# Substitutions in a minibinder against exo-alpha-sialidase

The target was exo-alpha-sialidase from Calorimonas adulescens, possibly a single domain of it.

Target sequence: MEERPGQLWSDVKGNINQVYSRVLTGIGFANDKIGFLCFRYESADFTPAICRTQDGWITWKKVSITLPSKFDGYGITPLSPAFDGLHDTLPLLLYREDGTNFIIYLTSNDYGKTWTYDETSQSS

Starting binder sequence: LELMYKQIKKQFKDLIANATDPQDKFDLKVARAMLIRARRAYKNNPRISARVYRSVLNFFQDIVDEFRQ

Structure prediction before any mutation:
Amino acid sequence: MEERPGQLWSDVKGNINQVYSRVLTGIGFANDKIGFLCFRYESADFTPAICRTQDGWITWKKVSITLPSKFDGYGITPLSPAFDGLHDTLPLLLYREDGTNFIIYLTSNDYGKTWTYDETSQSS
Amino acid sequence: LELMYKQIKKQFKDLIANATDPQDKFDLKVARAMLIRARRAYKNNPRISARVYRSVLNFFQDIVDEFRQ
Repeated sequence: MEERPGQLWSDVKGNINQVYSRVLTGIGFANDKIGFLCFRYESADFTPAICRTQDGWITWKKVSITLPSKFDGYGITPLSPAFDGLHDTLPLLLYREDGTNFIIYLTSNDYGKTWTYDETSQSS
Repeated sequence: LELMYKQIKKQFKDLIANATDPQDKFDLKVARAMLIRARRAYKNNPRISARVYRSVLNFFQDIVDEFRQ
């Protein structure tokens, strides 16, 4: 098996210090305890990871998202969430093989525990 | 902590300059951009403690170390 120097790996299954086949694509801070690291995988077979800490960067959990079915078939790259205390947003880059790409925004009112898509929140 | 940030940022610069795979070079540039964003957040947000920022810097040091082996 050929060694591949310079490749970045990340694994956030409860230990952010391990690096496996993941590429960092976002970072966000809600406060001293709650923060985010967002990743895409190098392989199309892996889902993106949206990882949340609530204990000040000690332990991490993946957050699941559910999008309306009109977005089925798109690849997803999570970006950097922004926290303003009232309407927290998480940008997602959606893309597919025909070159179509665009950003949608999810919102949270529970410091990123849940993220929801709301058509009226997609300001232009 | 500023010295630690500057040392990690320099290590990313060196890795980017020496990377031969274009995808690795792009991924390293994105990681360096996230490091810069993290420092800006720490400097602009008094809610972020030095302890949390150090944990963030350690995370980016781990990325650098994985690229070096």

All structures and effects of sequence changes described here were computed, not measured.

## 1. S55K and D65S

Relative to the starting binder, S55K with D65S was predicted to favor complex formation, and this mutant became the working design. In the binder's third helix, S55 had only grazed target W57, whereas lysine packed against it, as a long side chain can along an indole ring. Binder R37 also gained a hydrogen bond to target S80. Position 65 made no lasting contact either way, so K55 was the more visible explanation, though neither substitution was tested alone.

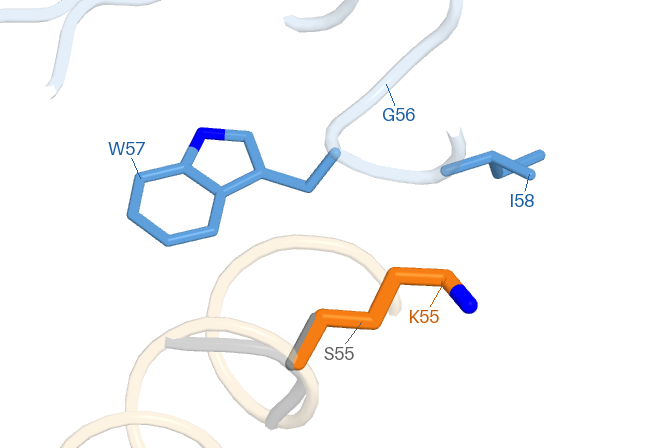
S55K beside target G56, W57 and I58, with the old side chain gray, the new one orange and target residues blue. In every panel, a dashed line is a polar contact in that particular model; the text goes by what most predictions agree on, which may be fewer bonds.

## 2. Q23K and F59W

The complex bearing Q23K and F59W was predicted to be looser than that of the working design. F59, in the third helix, had nestled among target W9, L24, L37, F39 and W57. Tryptophan kept only L24 and L37, suggesting that the larger ring fitted this hydrophobic patch poorly. Q23K removed just a glancing contact with target R40.

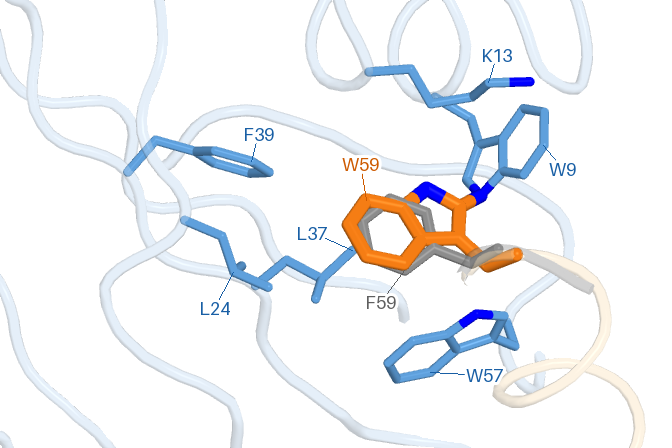
F59W with target W9, L24, L37, F39 and W57.

## 3. R37A, I48V and F60A

R37A, I48V and F60A together were predicted to reduce affinity sharply. R37, in the second helix, had packed on target I27 and hydrogen-bonded to S80, while F60 had covered target L24 and I27. Neither alanine reached these partners, which probably explained much of the loss. V48 still touched target F29, but the binder shifted and its K55 left target W57.

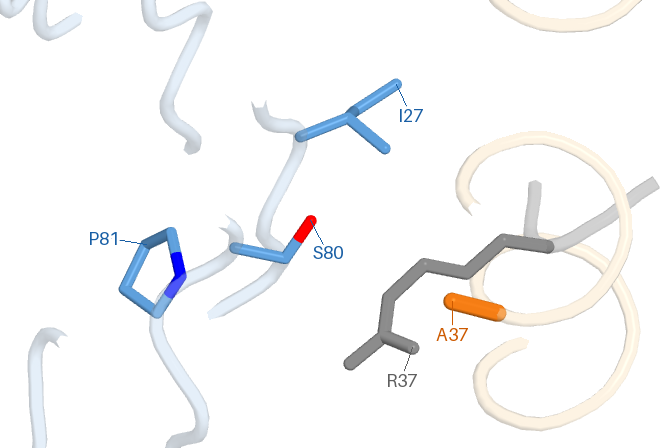
R37A with target I27, S80 and P81.

## 4. M34N and V56I

The model suggested that M34N with V56I left affinity far lower than before. M34, in the second helix, had lain across target L24, G26 and I27. The shorter, polar asparagine lost L24 and hydrogen-bonded to target S80, while binder R37 lost its own bond to that serine as the pose moved. I56 kept valine's partners, target F29 and W57. The new hydrogen bond may have been a poor trade for nonpolar packing.

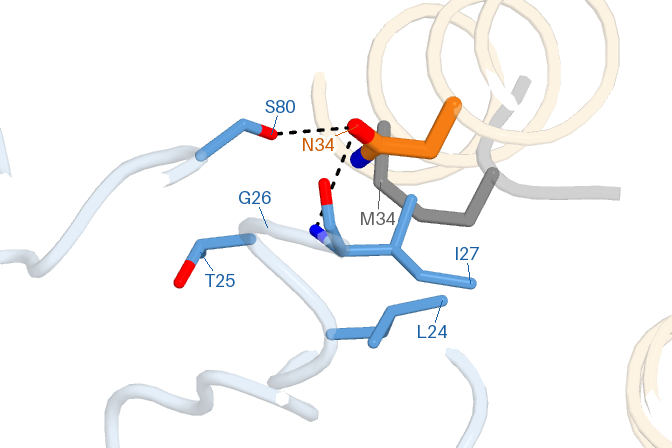
M34N with target L24, G26, I27 and S80.

## 5. V52F and F59I

The V52F/F59I mutant was predicted to bind much less strongly than the working design, and no reliable pose emerged. V52 had fitted against target D32, G56 and W57, where a phenyl ring may have been too bulky. Isoleucine at 59 stayed hydrophobic but lacked the broad ring that had spanned target L24, L37 and F39.

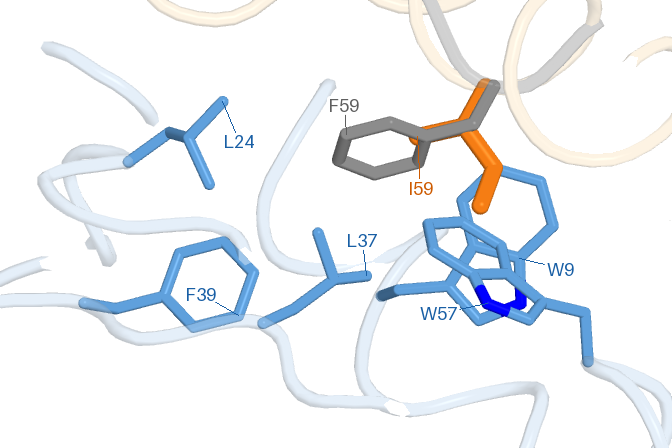
F59I laid onto the earlier pose, with target W9, L24, L37, F39 and W57.

## 6. D27E, R37L and I63V

Relative to the working design, D27E, R37L and I63V seemed in the model to disfavor complex formation. Glutamate at 27, in the second helix, kept its charge and its packing on target V23 but lost the salt bridge to target R40, so side-chain length appeared to matter. L37 only brushed target I27 and could not hydrogen-bond to S80. V63 gave up a faint contact with target L24.

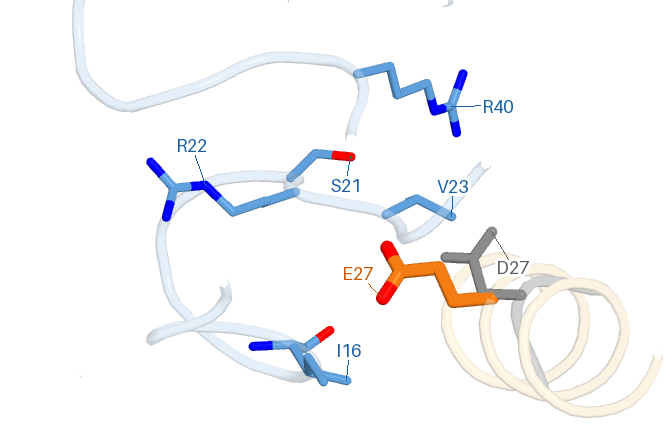
D27E with target R22, V23 and R40.

## 7. R47K and I48V

The modelled complex with R47K and I48V was likely looser than that of the working design. Both lay in the loop between the binder's second and third helices. K47 kept the backbone hydrogen bond to target D32, V48 stayed on target F29, and both added packing on target N31. These contacts did not explain the decline.

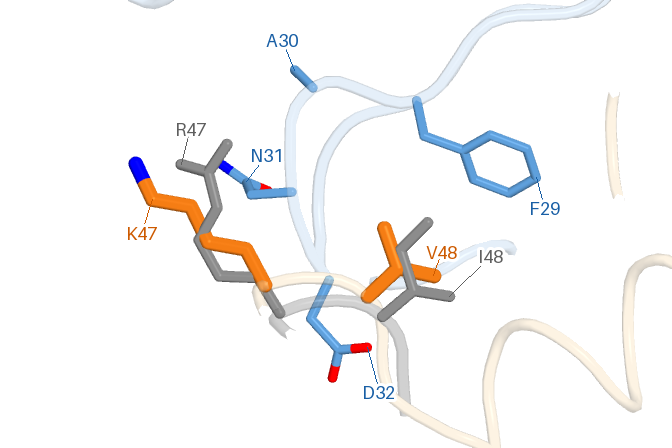
R47K and I48V with target F29, N31 and D32.

## 8. D27S, F59S and E66K

D27S, F59S and E66K were predicted to reduce affinity greatly, and the binder could not be placed with confidence. Serine at 27 lacked the charge that had paired with target R40, and serine at 59 put a small polar group in place of the ring filling the hydrophobic patch. Either could have been costly. E66K also reversed a charge that had rested against target K13.

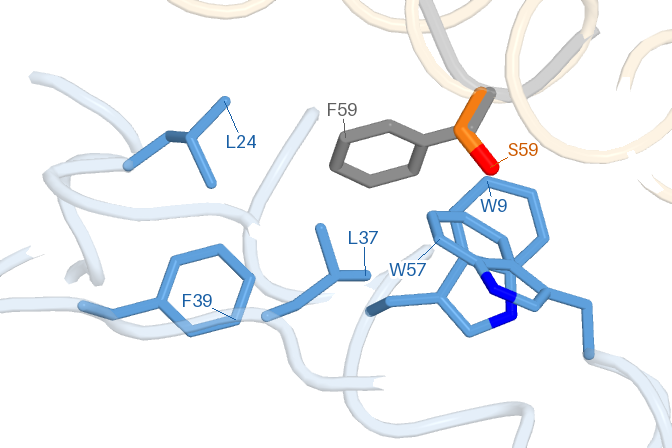
F59S laid onto the earlier pose, with target L24, L37, F39 and W57.

## 9. V30L and A41V

The model suggested that V30L with A41V left affinity lower than before. Both enlarged second-helix side chains without finding new partners: L30 merely skimmed target L24, and V41 stayed on target F29. The added bulk may have displaced the binder. Its I48 and F67 gained contacts, but R37 lost the bond to target S80, V52 left target W57 and F59 left target W9.

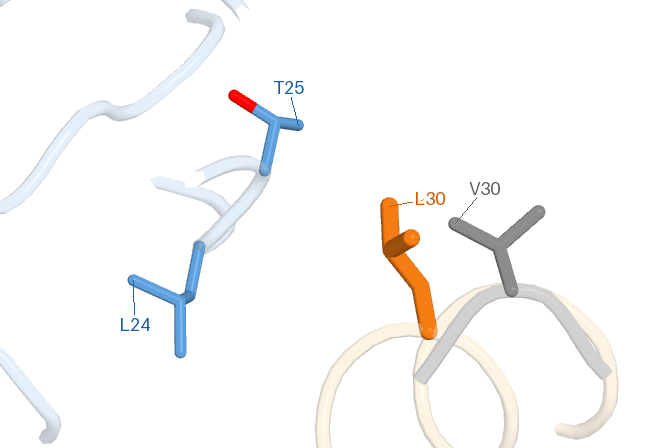
V30L with target L24 and T25.

## 10. D24Y and A33Q

The D24Y/A33Q mutant was predicted to bind more strongly than the working design and replaced it. The pose shifted, yet neither second-helix position held a steady contact with the target before or after, so the contacts offered no explanation for the gain.

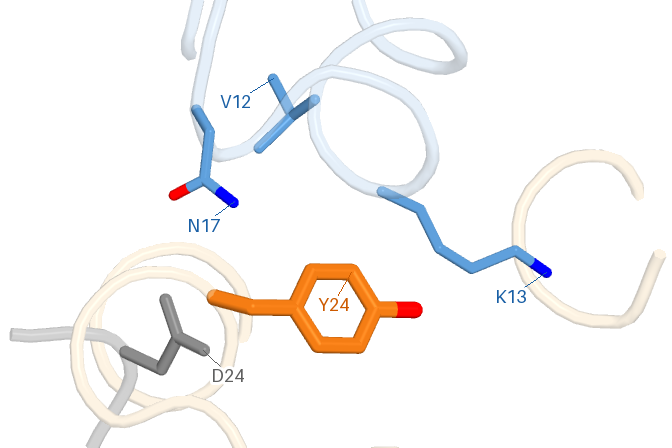
D24Y with target V12, K13 and N17.

## 11. D27A, A38I and K55G

Relative to the working design, D27A, A38I and K55G were predicted to strongly disfavor complex formation, leaving no dependable pose. Alanine could not form the salt bridge to target R40. Glycine removed the side chain lying on target W57 and may have weakened the helix. A38 had sat directly against target F29, perhaps with no room for isoleucine.

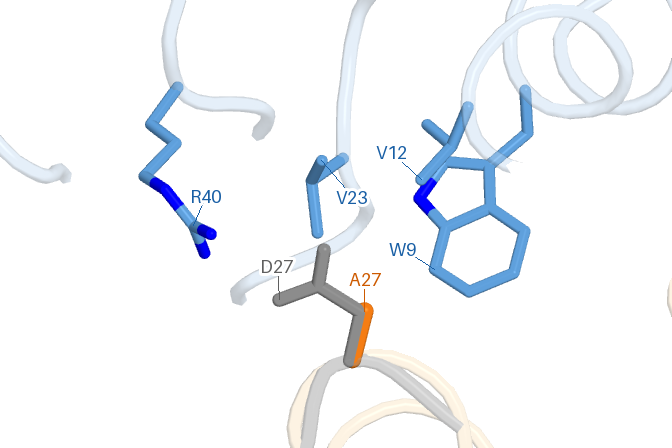
D27A laid onto the earlier pose, with target V23 and R40.

## 12. R37V, V56I and E66K

The complex bearing R37V, V56I and E66K was predicted to be far looser than that of the working design. V37 still packed on target I27 but no longer reached S80. I56 again kept target F29 and W57, although binder V52 lost W57, possibly through crowding. K66 gained a hydrogen bond to the backbone of target G6, which apparently did not compensate.

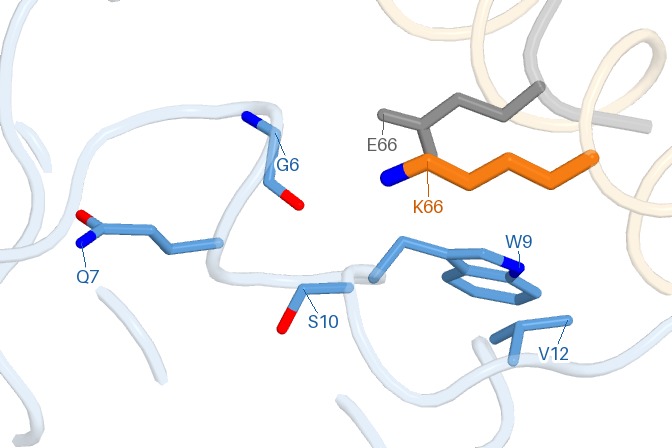
E66K with target G6, Q7 and S10.

## 13. M34N, K55D and V56A

M34N, K55D and V56A were predicted to reduce affinity steeply, with no convincing pose. Short polar side chains replaced both the methionine lying along target L24 to I27 and the lysine on target W57, plausibly weakening both patches. Alanine also trimmed the side chain facing target F29 and W57, but its share could not be separated.

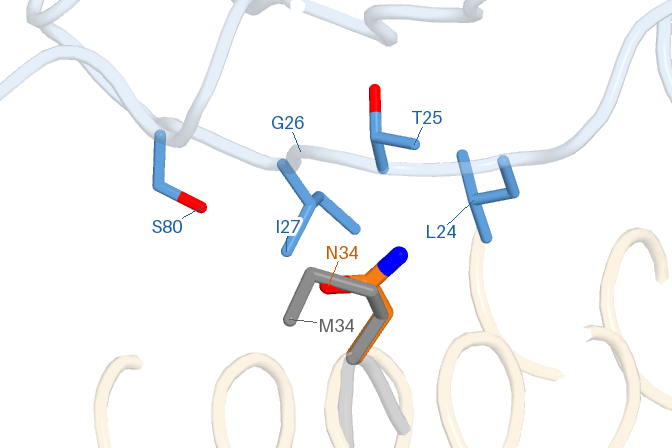
M34N laid onto the earlier pose, with target L24, T25, G26 and I27.

## 14. Y24D, R47K and V56A

The model suggested that Y24D, R47K and V56A left affinity higher than before, and this mutant became the working design. The restored D24 formed a salt bridge with target R22. K47 added packing on target N31 and kept its backbone bond to D32. A56 held target W57 but released F29, which binder V52 took up as the pose shifted. Binder F59 gained target I16 and binder I63 gained target S21, while D27 left target V23.

The smaller residue at 56 may have let the helix settle differently. However, R47K and V56A had each appeared in a poorer mutant, so the gain could be assigned only to the combination.

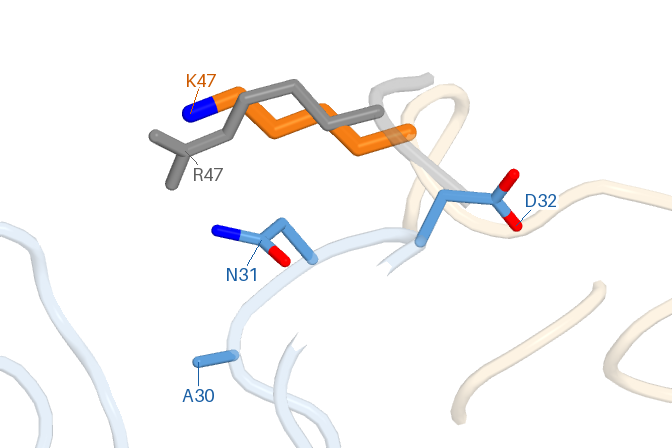
R47K with target A30, N31 and D32.

## 15. M34T and A38V

The M34T/A38V mutant was predicted to bind far less strongly than the working design and had no trustworthy pose. Threonine was probably too short to follow target L24 to I27 as methionine had, and valine may have crowded target F29. Both residues also branch near the backbone, which tends to suit helices poorly.

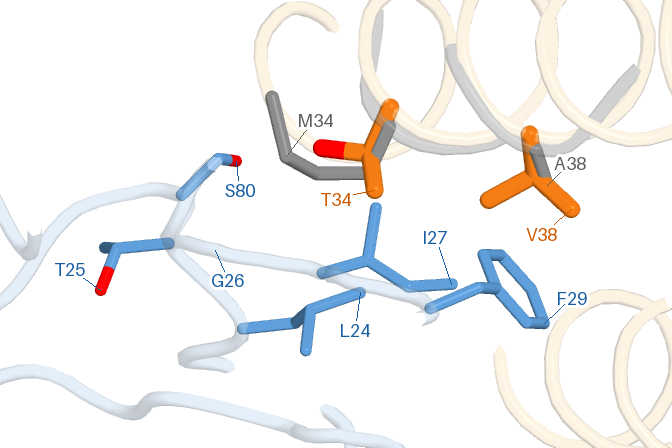
M34T and A38V laid onto the earlier pose, with target L24, G26, I27 and F29.

## 16. S49Q and K55L

Relative to the working design, S49Q with K55L seemed in the model to disfavor complex formation heavily, and the binder's placement became uncertain. S49, in the loop, had hydrogen-bonded to target D32 through both backbone and side chain, a compact arrangement that glutamine might not reproduce. Leucine offered target W57 a nonpolar surface, but without lysine's reach or charge.

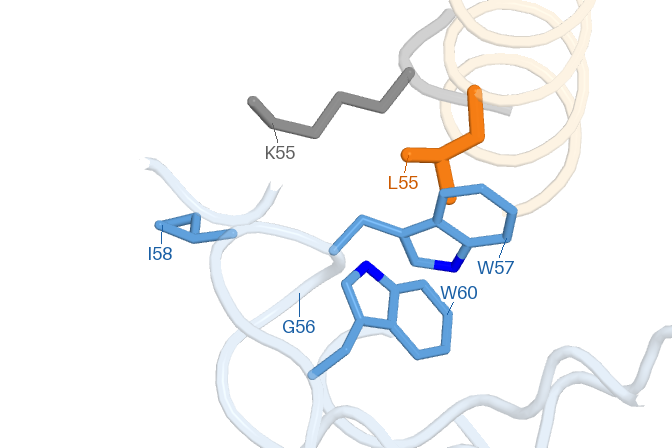
K55L laid onto the earlier pose, with target G56, W57 and I58.

## 17. R51Q, F60W and I63V

The modelled complex with R51Q, F60W and I63V was likely much looser than that of the working design. Along the third helix, neutral Q51 lost the salt bridge to target D32, and shorter V63 lost target S21 and L24. W60 stayed on target L24 and I27, but its bulk may have contributed to a shift that took binder M34 off target I27, V52 off target G56 and F59 off target I16.

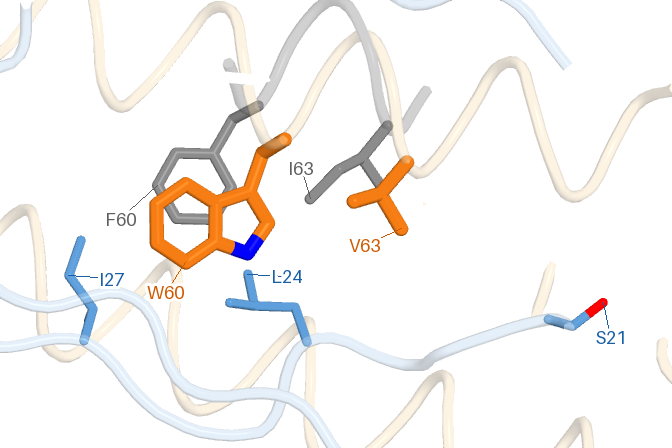
F60W and I63V with target S21, L24 and I27.

## 18. Q23K and K55R

Q23K with K55R was predicted to reduce affinity, despite new contacts. K23 packed on target Y20 and formed a salt bridge with target E42. R55 kept target W57, reached I58 and hydrogen-bonded to the G56 backbone. Meanwhile, binder R51 lost its salt bridge to target D32, and binder I63 and F67 left target S21 and R22. These losses may have outweighed the gains.

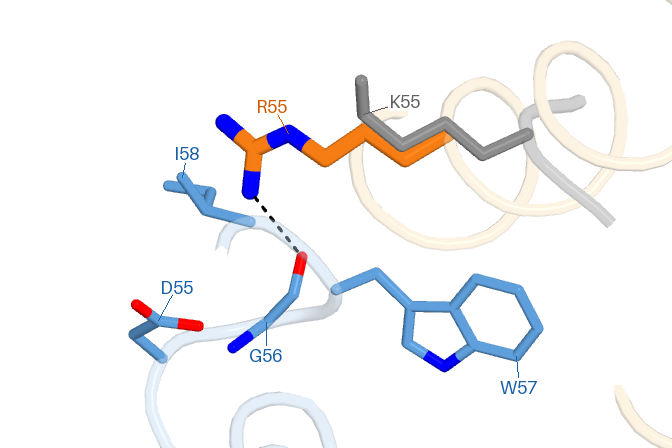
K55R with target G56, W57 and I58.

## 19. N45F, V52N and E66N

The model suggested that N45F, V52N and E66N left affinity far lower than before. V52 had packed among target F29, D32, G56 and W57, and asparagine, similar in size but polar, kept none of them. N66 lost target R22, and F45 in the loop found no steady partner. The binder moved, also breaking the bond from its R37 to target S80. Losing the nonpolar contact at 52 was a plausible cause.

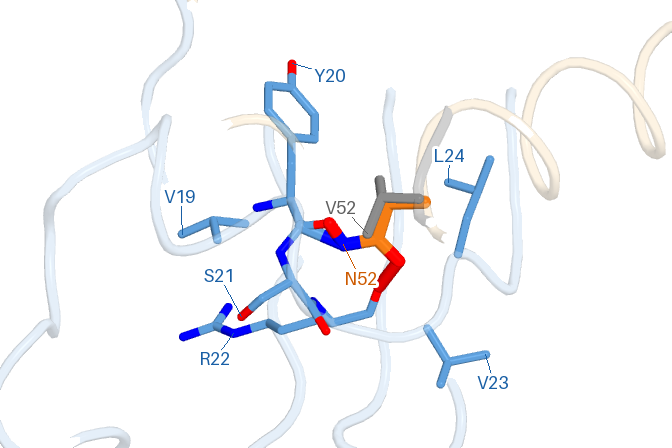
V52N with the old binder laid onto the new pose, alongside target V19 to L24.

## The final design

Mutant 14 was the best overall, with a confidently modelled interface and predicted binding far stronger than at the start. It carried A33Q, R47K, S55K, V56A and D65S.

Final binder sequence: LELMYKQIKKQFKDLIANATDPQDKFDLKVARQMLIRARRAYKNNPKISARVYRKALNFFQDIVSEFRQ

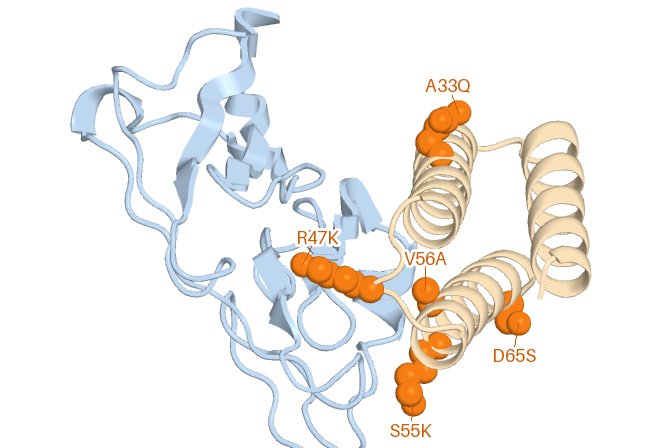
The final complex, with the target pale blue, the binder pale orange and side chains that differ from the start as orange spheres.

## What this target wants from a binder

The predictions favored nonpolar side chains of well-matched size on the target's strands, though substitutions always came in groups, so single-position preferences remain inferences. Binder F59 covered the patch around target L24, L37, F39 and W57, while M34 and F60 covered target L24 and I27, with I63 alongside. Near target F29 and W57, the favored binder residues were small A38, A41 and A56, aliphatic I48 and V52, and the long lysine at 55.

Around this core, the predictions favored specific polar pairs: binder D24 with target R22, binder D27 with target R40, binder R37 with target S80, and binder S49, R51 and the backbone of 47 with target D32.

They argued against tryptophan at 59 or 60, smaller residues there, short polar residues at 34, polar or bulky ones at 52, and added bulk facing target F29. Shortening R37 or replacing D27, even with glutamate, also accompanied weaker predicted binding. New hydrogen bonds or salt bridges were no guarantee of improvement when established contacts were lost.